# Designing a nanobody against an HxsD-like protein

The starting design is a nanobody whose three binding loops, CDR1 to CDR3, lie against a mostly helical face of an HxsD-like protein from Myxococcota. Every structure and every effect on binding described here comes from computer prediction rather than a laboratory test.

Target sequence: MIELRFDPELYSAEAIEGALVLYGDFAELSLDKQVDAYVVRLASRGEHPEQVLADEFANYCLGATIETRPD

Starting design: QVQLVESGGGLVQPGGRLRLSCAASGFTSNVYYVQWYRQSPGTERELVAAITSIAGKTDYGDSVKGRFTISRDNAKTTVYLEMNSLKPEDTATYYCSAIYRGQQYWGRGTQVTVSS

A model of the two together, with the target as the first chain:
Amino acid sequence: MIELRFDPELYSAEAIEGALVLYGDFAELSLDKQVDAYVVRLASRGEHPEQVLADEFANYCLGATIETRPD
Amino acid sequence: QVQLVESGGGLVQPGGRLRLSCAASGFTSNVYYVQWYRQSPGTERELVAAITSIAGKTDYGDSVKGRFTISRDNAKTTVYLEMNSLKPEDTATYYCSAIYRGQQYWGRGTQVTVSS
């Protein structure tokens, strides 16, 4: 199981929530919205290594945030 | 050093087709999120298409849906943009972008001109 921490000033909750849906078939996922971080816990369902899924998850979260915000 | 290189741009008549390529090198893995953007003079940069590595999700801008197709060759770290039924309003500089481990990387762009 991997914990990912996202800075709310750099990542939108909407982008992270979309990623939870997209990657739900690949991993068990939860989101905890804390005062200073969006905390995602990721456990692979076994098809892919956890670190590989965590890397793609984080890449998508940043990309989706950028796509939904003006530069 | 990460590098993204676009190719395949050019001059084409309306109704024509082009295939753009984005070749990536210098990444420590092939797990990165790739986007195509375009920009015409005097406009904001516009998302054209995007593709994930593992999930296989693709997204398209509304103005290109049904005409453009993004695809990825995982074995060769190349992303393609197939552009069909090209229109004069598709004229722009097209940029490849990749997102990897909190960083966004950009290519230099390739020019696409659709004119009679």

Residues are numbered sequentially along each chain, not by an antibody scheme. CDR1 crosses the target helix running from Asp55 to Glu67. CDR2 meets target Glu56 and a hydrophobic patch around Leu22, Tyr23 and Phe26, while CDR3 rests by target Asp55, Asn59 and Leu62. Each variant makes its swaps in the running best, which is initially this design.

Variant 1. The swaps, both in CDR1, are tyrosine 33 to alanine and glutamine 35 to phenylalanine. Both old residues hydrogen-bond to target Glu67, and Tyr33 also lies against Asn59, Tyr60 and Gly63. Per the model, the pair probably lowers affinity sharply. The nanobody docks differently, with Ala33 on target Glu56 and Phe35 on His48, Pro49 and Val52. Losing the ring and both hydrogen bonds plausibly unmoors the original pose.

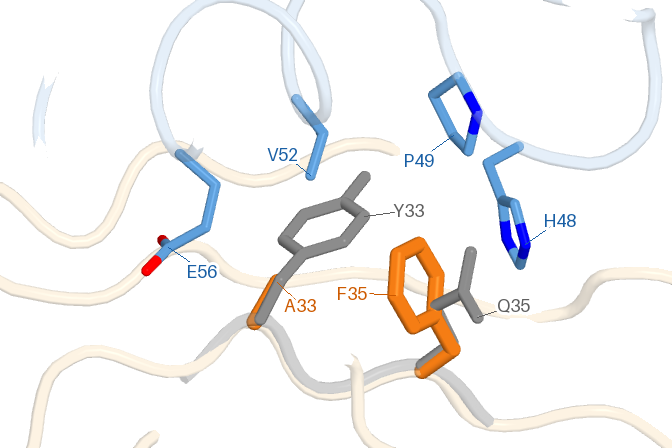
Tyrosine 33 to alanine and glutamine 35 to phenylalanine near target His48, Pro49, Val52 and Glu56, with the old binder laid onto the new pose, old side chains gray, new ones orange and target residues blue. Throughout, dashed lines are the polar contacts of just the one model drawn; only those that persist from model to model count as bonds in the text.

Variant 2. CDR2 takes alanine 50 to leucine and alanine 55 to tyrosine. Ala50 grazes target Glu67; Ala55 nestles against target Leu22, Tyr23 and Phe26, its backbone bonded to Glu56. What these swaps produce is much weaker predicted binding. No reliable pose emerges. A tyrosine may be too big for the niche at 55, though the leucine could also contribute.

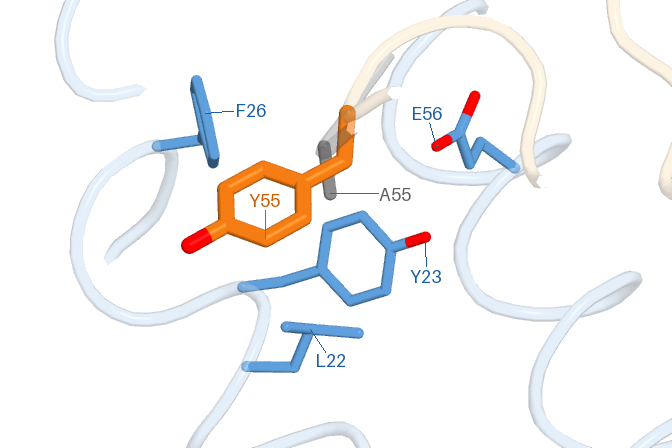
Alanine 55 to tyrosine, with target Leu22, Tyr23, Phe26 and Glu56.

Variant 3. Here the swaps are threonine 52 to isoleucine in CDR2 and arginine 101 to serine in CDR3. Thr52 touches target Tyr60, while Arg101 forms a salt bridge with target Asp55 and a backbone hydrogen bond to Asn59. Binding drops steeply, per the model. The nanobody cannot be placed with confidence, so there are no contacts to show which swap is responsible.

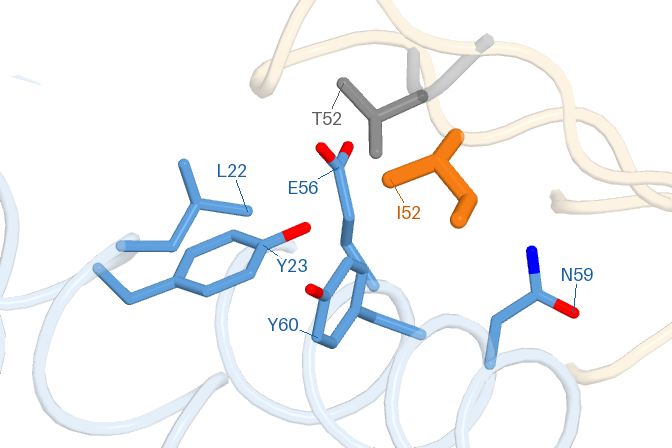
Threonine 52 to isoleucine, with target Leu22, Tyr23, Glu56, Asn59 and Tyr60.

Variant 4. This combines valine 31 to phenylalanine, isoleucine 54 to lysine and isoleucine 99 to aspartate, one in each loop. Val31 rests on target Asp55 and Glu56, Ile54 among target Phe26, His48, Val52, Leu53 and Glu56, and Ile99 on target Asn59, Leu62 and Gly63. This form is predicted to perform far worse than the running best. Its pose is uncertain. Putting charges against partly hydrophobic surfaces is a likely cost, as is the added bulk at 31.

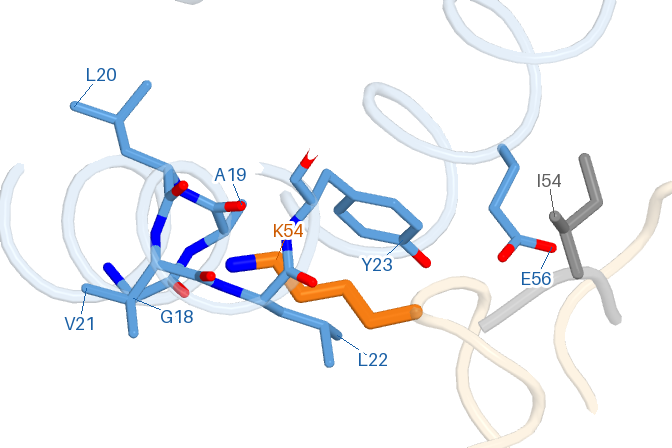
Isoleucine 54 to lysine, laid onto the earlier pose, near target Leu22, Tyr23 and Glu56.

Variant 5. The swaps are tyrosine 33 to phenylalanine and arginine 101 to tyrosine, at the residues that bond to target Glu67 and Asp55 respectively. Per the model, they probably impair recognition severely. Phe33 still covers target Asn59, Tyr60 and Gly63 but has no hydroxyl to offer Glu67. Tyr101 replaces the salt bridge with a hydrogen bond to target Asp55. Since much of the packing survives, the missing hydroxyl is a reasonable suspect, though it is not tested alone.

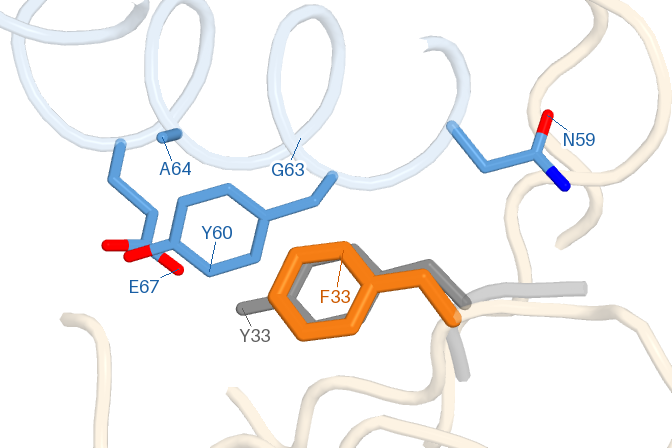
Tyrosine 33 to phenylalanine, with target Asn59, Tyr60, Gly63 and Glu67.

Variant 6. CDR3 takes tyrosine 100 to threonine and glutamine 104 to phenylalanine. The old residues only brush target Asn59 and Ile66, respectively. The model suggests that the pair greatly lowers affinity. No dependable pose is found, which such light contacts do not explain. These residues may help shape the loop.

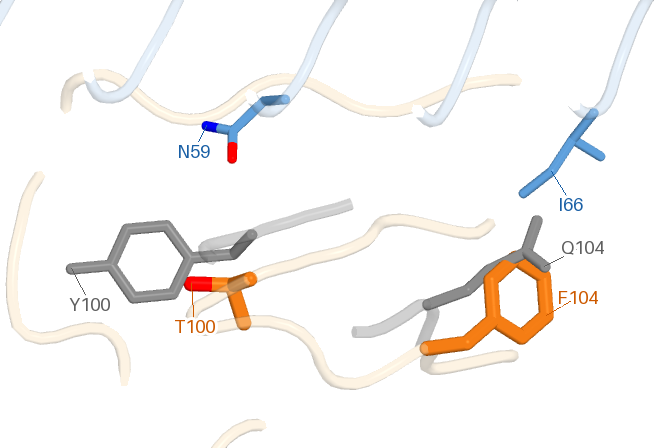
Tyrosine 100 to threonine and glutamine 104 to phenylalanine, laid onto the earlier pose, with target Asn59 and Ile66.

Variant 7. Threonine 52 to phenylalanine is paired with arginine 101 to histidine, changing the residues that meet target Tyr60 and Asp55. The predicted result is weaker binding. Phe52 spreads over target Glu56, Asn59 and Tyr60, and His101 hydrogen-bonds to target Asp55 and touches Gln51. The pose shifts, however: binder Tyr33 now reaches target Asp55 and Glu56, and binder Val31 loses its contacts. The new contacts apparently fail to repay that displacement.

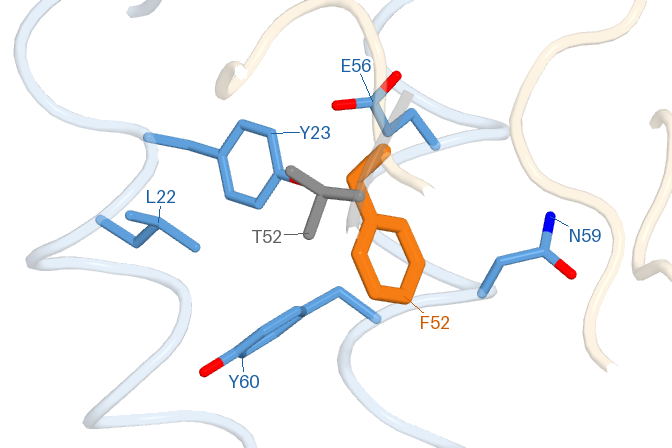
Threonine 52 to phenylalanine, with target Leu22, Tyr23, Glu56, Asn59 and Tyr60.

Variant 8. The swaps are glutamine 35 to glycine, serine 53 to histidine and alanine 55 to arginine. Gln35 bonds to target Glu67, the backbones of Ser53 and Ala55 bond to target Glu56, and Ala55 also touches the hydrophobic patch. Modelled binding falls a long way. Both backbone bonds persist, but Gly35 makes no lasting contact and Arg55 keeps only target Tyr23 from the patch. The pose again shifts and dislodges binder Val31, perhaps because CDR2 cannot accommodate the larger side chains.

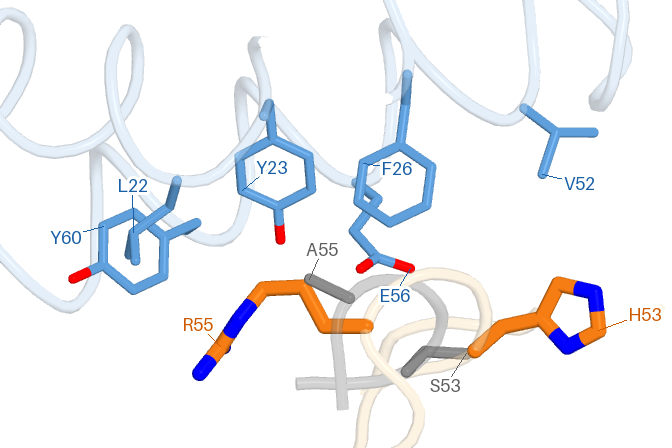
Serine 53 to histidine and alanine 55 to arginine, with target Leu22, Tyr23, Phe26 and Glu56.

Variant 9. This brings valine 31 to serine, lysine 57 to phenylalanine and arginine 101 to serine. Val31 sits on target Asp55 and Glu56, Lys57 in CDR2 touches target Leu22, and Arg101 pairs with target Asp55. This form is predicted to outperform the running best, and replaces it. Ser31 adds a side-chain hydrogen bond to target Asn59, and Phe57 contacts target Tyr60 as well as Leu22; either could drive the gain. Ser101 keeps only the backbone bond to Asn59. The salt bridge thus looks dispensable, which casts suspicion on Ile52 in variant 3.

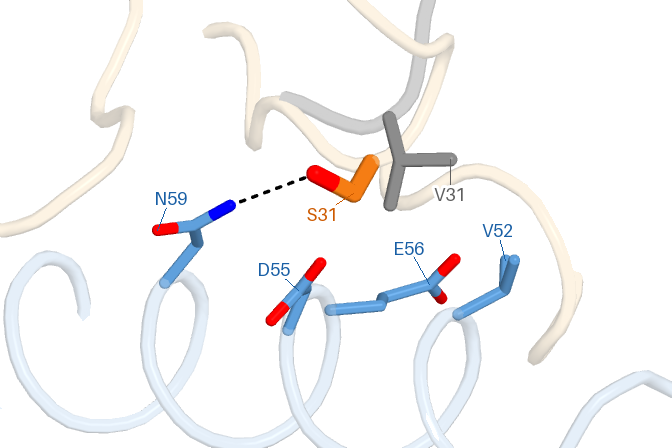
Valine 31 to serine, with target Val52, Asp55, Glu56 and Asn59.

Variant 10. The swaps are tyrosine 33 to glycine and tyrosine 100 to arginine. Tyr33 spans the target helix from Asn59 to Glu67, whereas Tyr100 just grazes target Asn59. Per the model, recognition is probably badly impaired. No credible pose remains. Glycine supplies neither ring nor hydroxyl, a likely cause, although the arginine may also disturb CDR3.

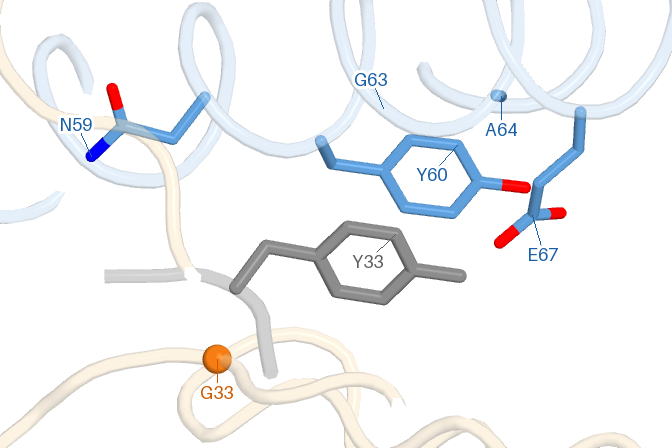
Tyrosine 33 to glycine, laid onto the earlier pose, with target Asn59, Tyr60, Gly63 and Glu67.

Variant 11. CDR2 takes alanine 50 to lysine and phenylalanine 57 to arginine. Ala50 lies at the edge of target Glu67, and Phe57 rests on target Leu22 and Tyr60. According to the model, affinity probably changes little, so the running best stands. Lys50 forms a salt bridge with target Glu67, and binder Asp59 no longer sits close to that like charge. Arg57 keeps target Leu22 but loses Tyr60. An electrostatic gain may be cancelling a packing loss.

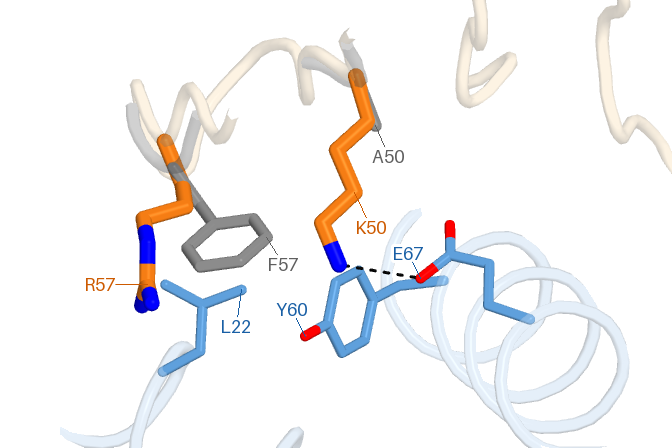
Alanine 50 to lysine and phenylalanine 57 to arginine, with target Leu22, Tyr60 and Glu67.

Variant 12. This combines serine 31 to leucine, tyrosine 33 to phenylalanine and aspartate 59 to proline. Ser31 hydrogen-bonds to target Asn59 and Tyr33 to target Glu67, while binder Asp59 in CDR2 lies near that same glutamate. What the three produce is far weaker predicted binding. The model settles on no pose. Any relief of charge repulsion is presumably outweighed by the lost hydroxyls or by proline straining the backbone.

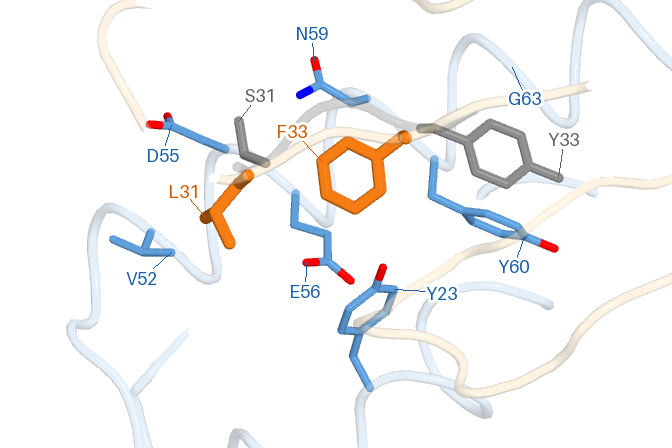
Serine 31 to leucine and tyrosine 33 to phenylalanine, laid onto the earlier pose, with target Asp55, Glu56, Asn59 and Tyr60.

Variant 13. The swaps are tyrosine 32 to phenylalanine in CDR1 and isoleucine 99 to leucine in CDR3. Tyr32 skims target Asn59, and Ile99 contacts target Asn59, Leu62 and Gly63. Binding holds about steady, per the model, and neither swap is kept. Phe32 still skims Asn59, while Leu99 retains Leu62 and Gly63. These conservative changes seem to leave the important contacts in place.

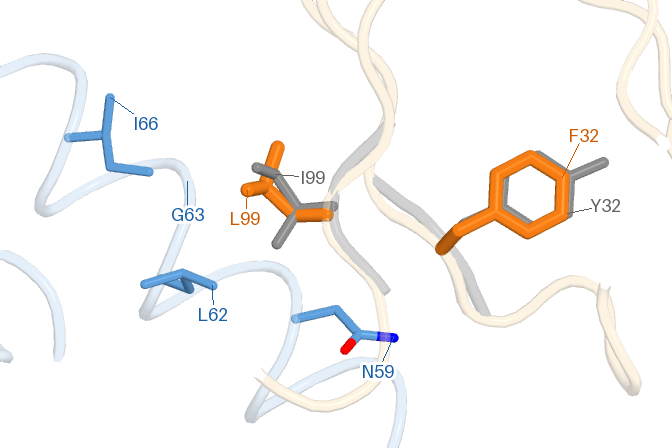
Tyrosine 32 to phenylalanine and isoleucine 99 to leucine, with target Asn59, Leu62, Gly63 and Ile66.

Variant 14. CDR3 takes isoleucine 99 to serine and glycine 102 to arginine. Ile99 lies on target Asn59, Leu62 and Gly63, while Gly102 scarcely reaches Asn59 and Leu62. This form is predicted to do better than the running best, and both swaps carry forward. Ser99 hydrogen-bonds to the backbone of target Gly63. Arg102 extends to a target strand, bonding to the backbone of Arg5 and lying against Phe6. Binder Gln104 settles onto target Ile66, while binder Gln35 releases target Glu67. The wider footprint and new backbone partners probably account for the gain.

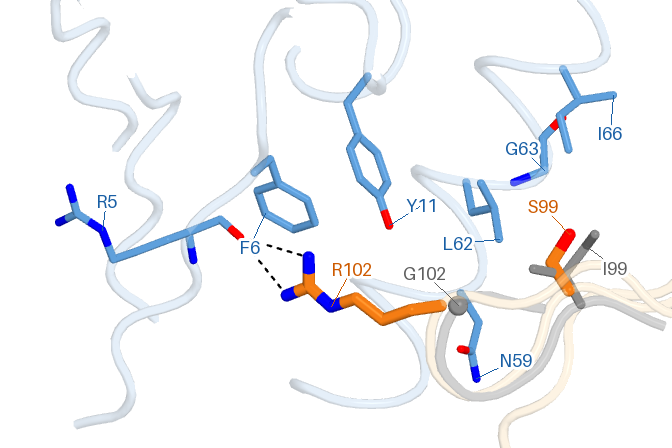
Isoleucine 99 to serine and glycine 102 to arginine, with target Arg5, Phe6, Asn59, Leu62 and Gly63.

Variant 15. The swaps are threonine 52 to lysine, isoleucine 54 to asparagine and glutamine 104 to phenylalanine. Thr52 lightly touches target Tyr23, Glu56 and Tyr60; Ile54 fills the space by target Phe26, His48, Val52 and Leu53; Gln104 rests on target Ile66. Per the model, recognition probably suffers heavily. The placement is unreliable. As in variant 4, a polar residue at 54 may forfeit hydrophobic packing, but the other positions have also featured in losses.

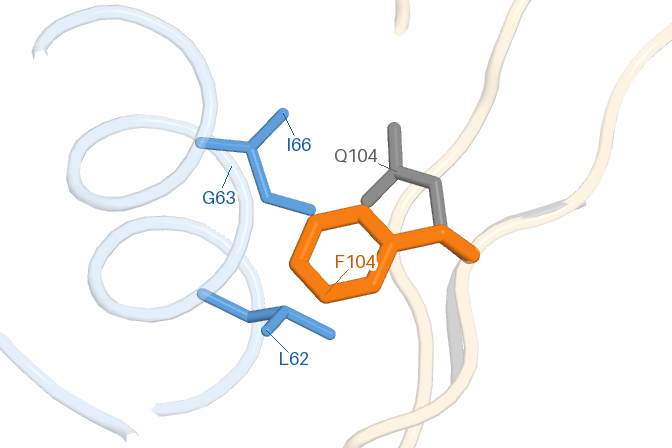
Glutamine 104 to phenylalanine, laid onto the earlier pose, with target Leu62, Gly63 and Ile66.

Variant 16. Tyrosine 33 to proline is paired with arginine 102 to leucine. Tyr33 lies across the target helix and bonds to Glu67, and Arg102 holds target Arg5 and Phe6. The model indicates that affinity probably falls sharply. No trustworthy pose results. Neither new side chain can donate a hydrogen bond, so the nanobody may lose its grip on both helix and strand.

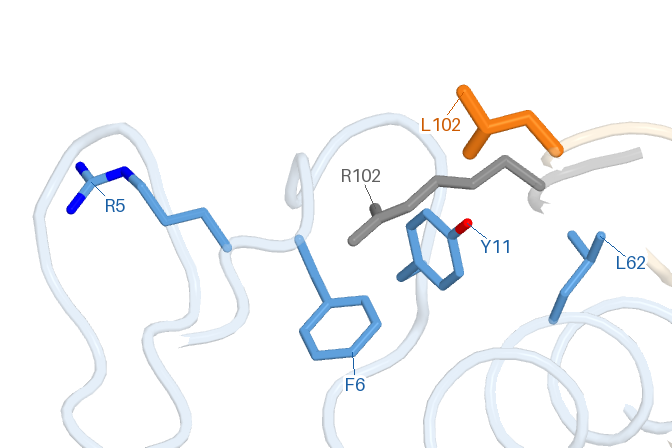
Arginine 102 to leucine, laid onto the earlier pose, with target Arg5, Phe6, Tyr11 and Leu62.

Variant 17. CDR2 takes alanine 55 to proline and glycine 56 to glutamate. Ala55 now touches target Tyr23 and bonds through its backbone to target Glu56; Gly56 has no consistent contact. The outcome is tighter predicted binding, making this the running best. Pro55 gives up the backbone bond but meets target Tyr23 and Phe26, and binder Phe57 gains both rings too. Binder Ser31 moves its side-chain bond from target Asn59 to Glu56. The binder's new Glu56 makes no steady contact, so a better-seated loop is a likely explanation, though either swap could shape it.

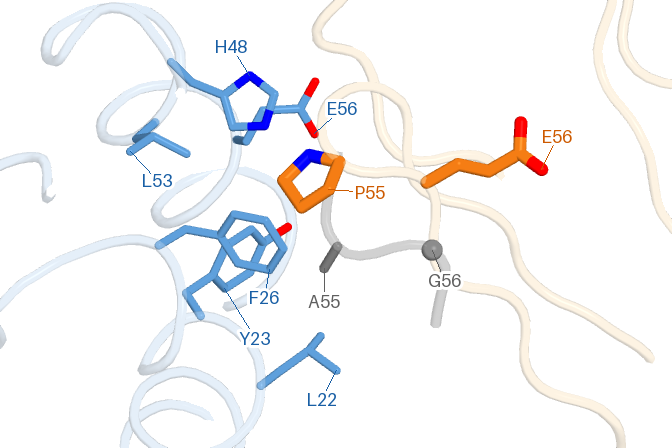
Alanine 55 to proline and glycine 56 to glutamate, with target Leu22, Tyr23, Phe26 and Glu56.

Variant 18. The swaps are tyrosine 33 to proline and phenylalanine 57 to tyrosine. Tyr33 covers target Asn59, Tyr60 and Gly63 and bonds to Glu67, while Phe57 lies on target Leu22, Tyr23 and Phe26. Binding drops drastically, per the model. No convincing pose appears. Proline is the more radical change and recurs from variant 16, so it is the likelier cause; Tyr57 cannot be judged separately.

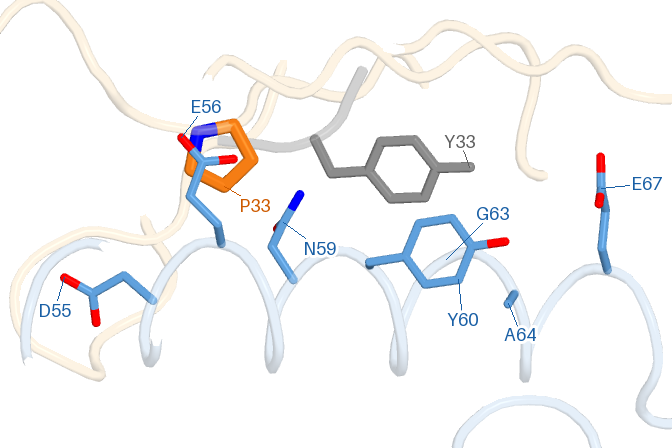
Tyrosine 33 to proline, with target Asn59, Tyr60, Gly63 and Glu67.

Variant 19. This pairs serine 31 to leucine with serine 99 to valine. Ser31 hydrogen-bonds to target Glu56 and, by its backbone, to Asn59; Ser99 bonds to the backbone of target Gly63. This form is predicted to perform far worse than the running best. Leu31 loses steady contact altogether. Val99 still touches target Asn59 and Leu62 but lacks the hydrogen bond, and binder Gln35 now bonds to target Gly63 and Glu67. Since hydrophobic residues served at 99 earlier, the leucine at 31 seems the larger problem.

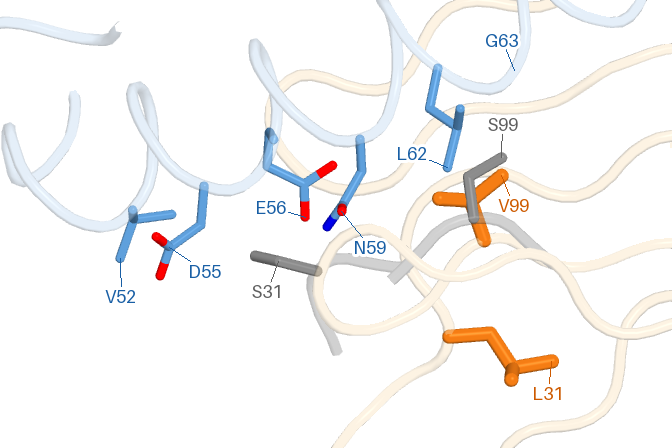
Serine 31 to leucine and serine 99 to valine, with target Asp55, Glu56, Asn59, Leu62 and Gly63.

The overall best is variant 17, which carries Ser31, Pro55, Glu56, Phe57, Ser99, Ser101 and Arg102. It is predicted to bind far better than the starting design, with a confidently modelled interface.

Final design: QVQLVESGGGLVQPGGRLRLSCAASGFTSNSYYVQWYRQSPGTERELVAAITSIPEFTDYGDSVKGRFTISRDNAKTTVYLEMNSLKPEDTATYYCSASYSRQQYWGRGTQVTVSS

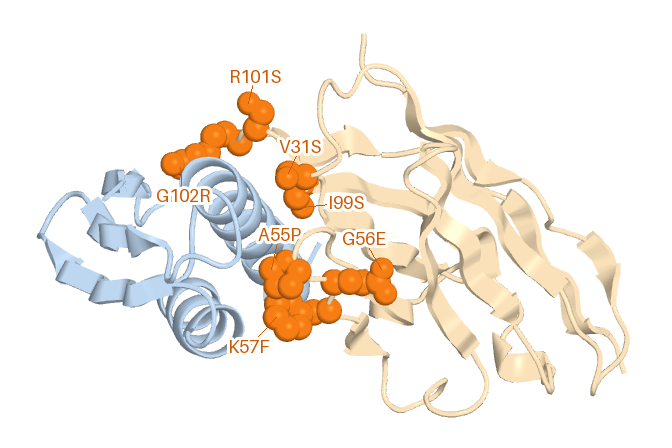
The whole final complex, with the target pale blue, the binder pale orange and side chains that differ from the start as orange spheres.

What does this target want from a binder? Along its helix, the predictions favor a tyrosine at binder position 33, with the ring on target Asn59, Tyr60 and Gly63 and the hydroxyl on Glu67. They favor small hydroxyl side chains at 31 and 99, facing target Glu56 and the Gly63 backbone, although 99 also tolerates isoleucine or leucine. Backbone bonds matter throughout the modelled interface: binder 53 and 54 hold target Glu56, and binder 31 and 101 hold target Asn59. A salt bridge to target Asp55 appears unnecessary.

On either side, the predictions favor nonpolar packing and reach. Binder Ile54 sits by target His48 and Val52, while compact Pro55 and aromatic Phe57 cover the patch of target Leu22, Tyr23 and Phe26. A long hydrogen-bond donor at binder 102 reaches target Arg5 and Phe6.

The predictions disfavor replacing binder Tyr33, adding bulk at 31, putting large residues at 55 or making 54 polar. Variants that alter binder Thr52, Tyr100 or Gln104 also fare poorly. Because every swap comes with others, each of these preferences is an inference from the pattern across variants.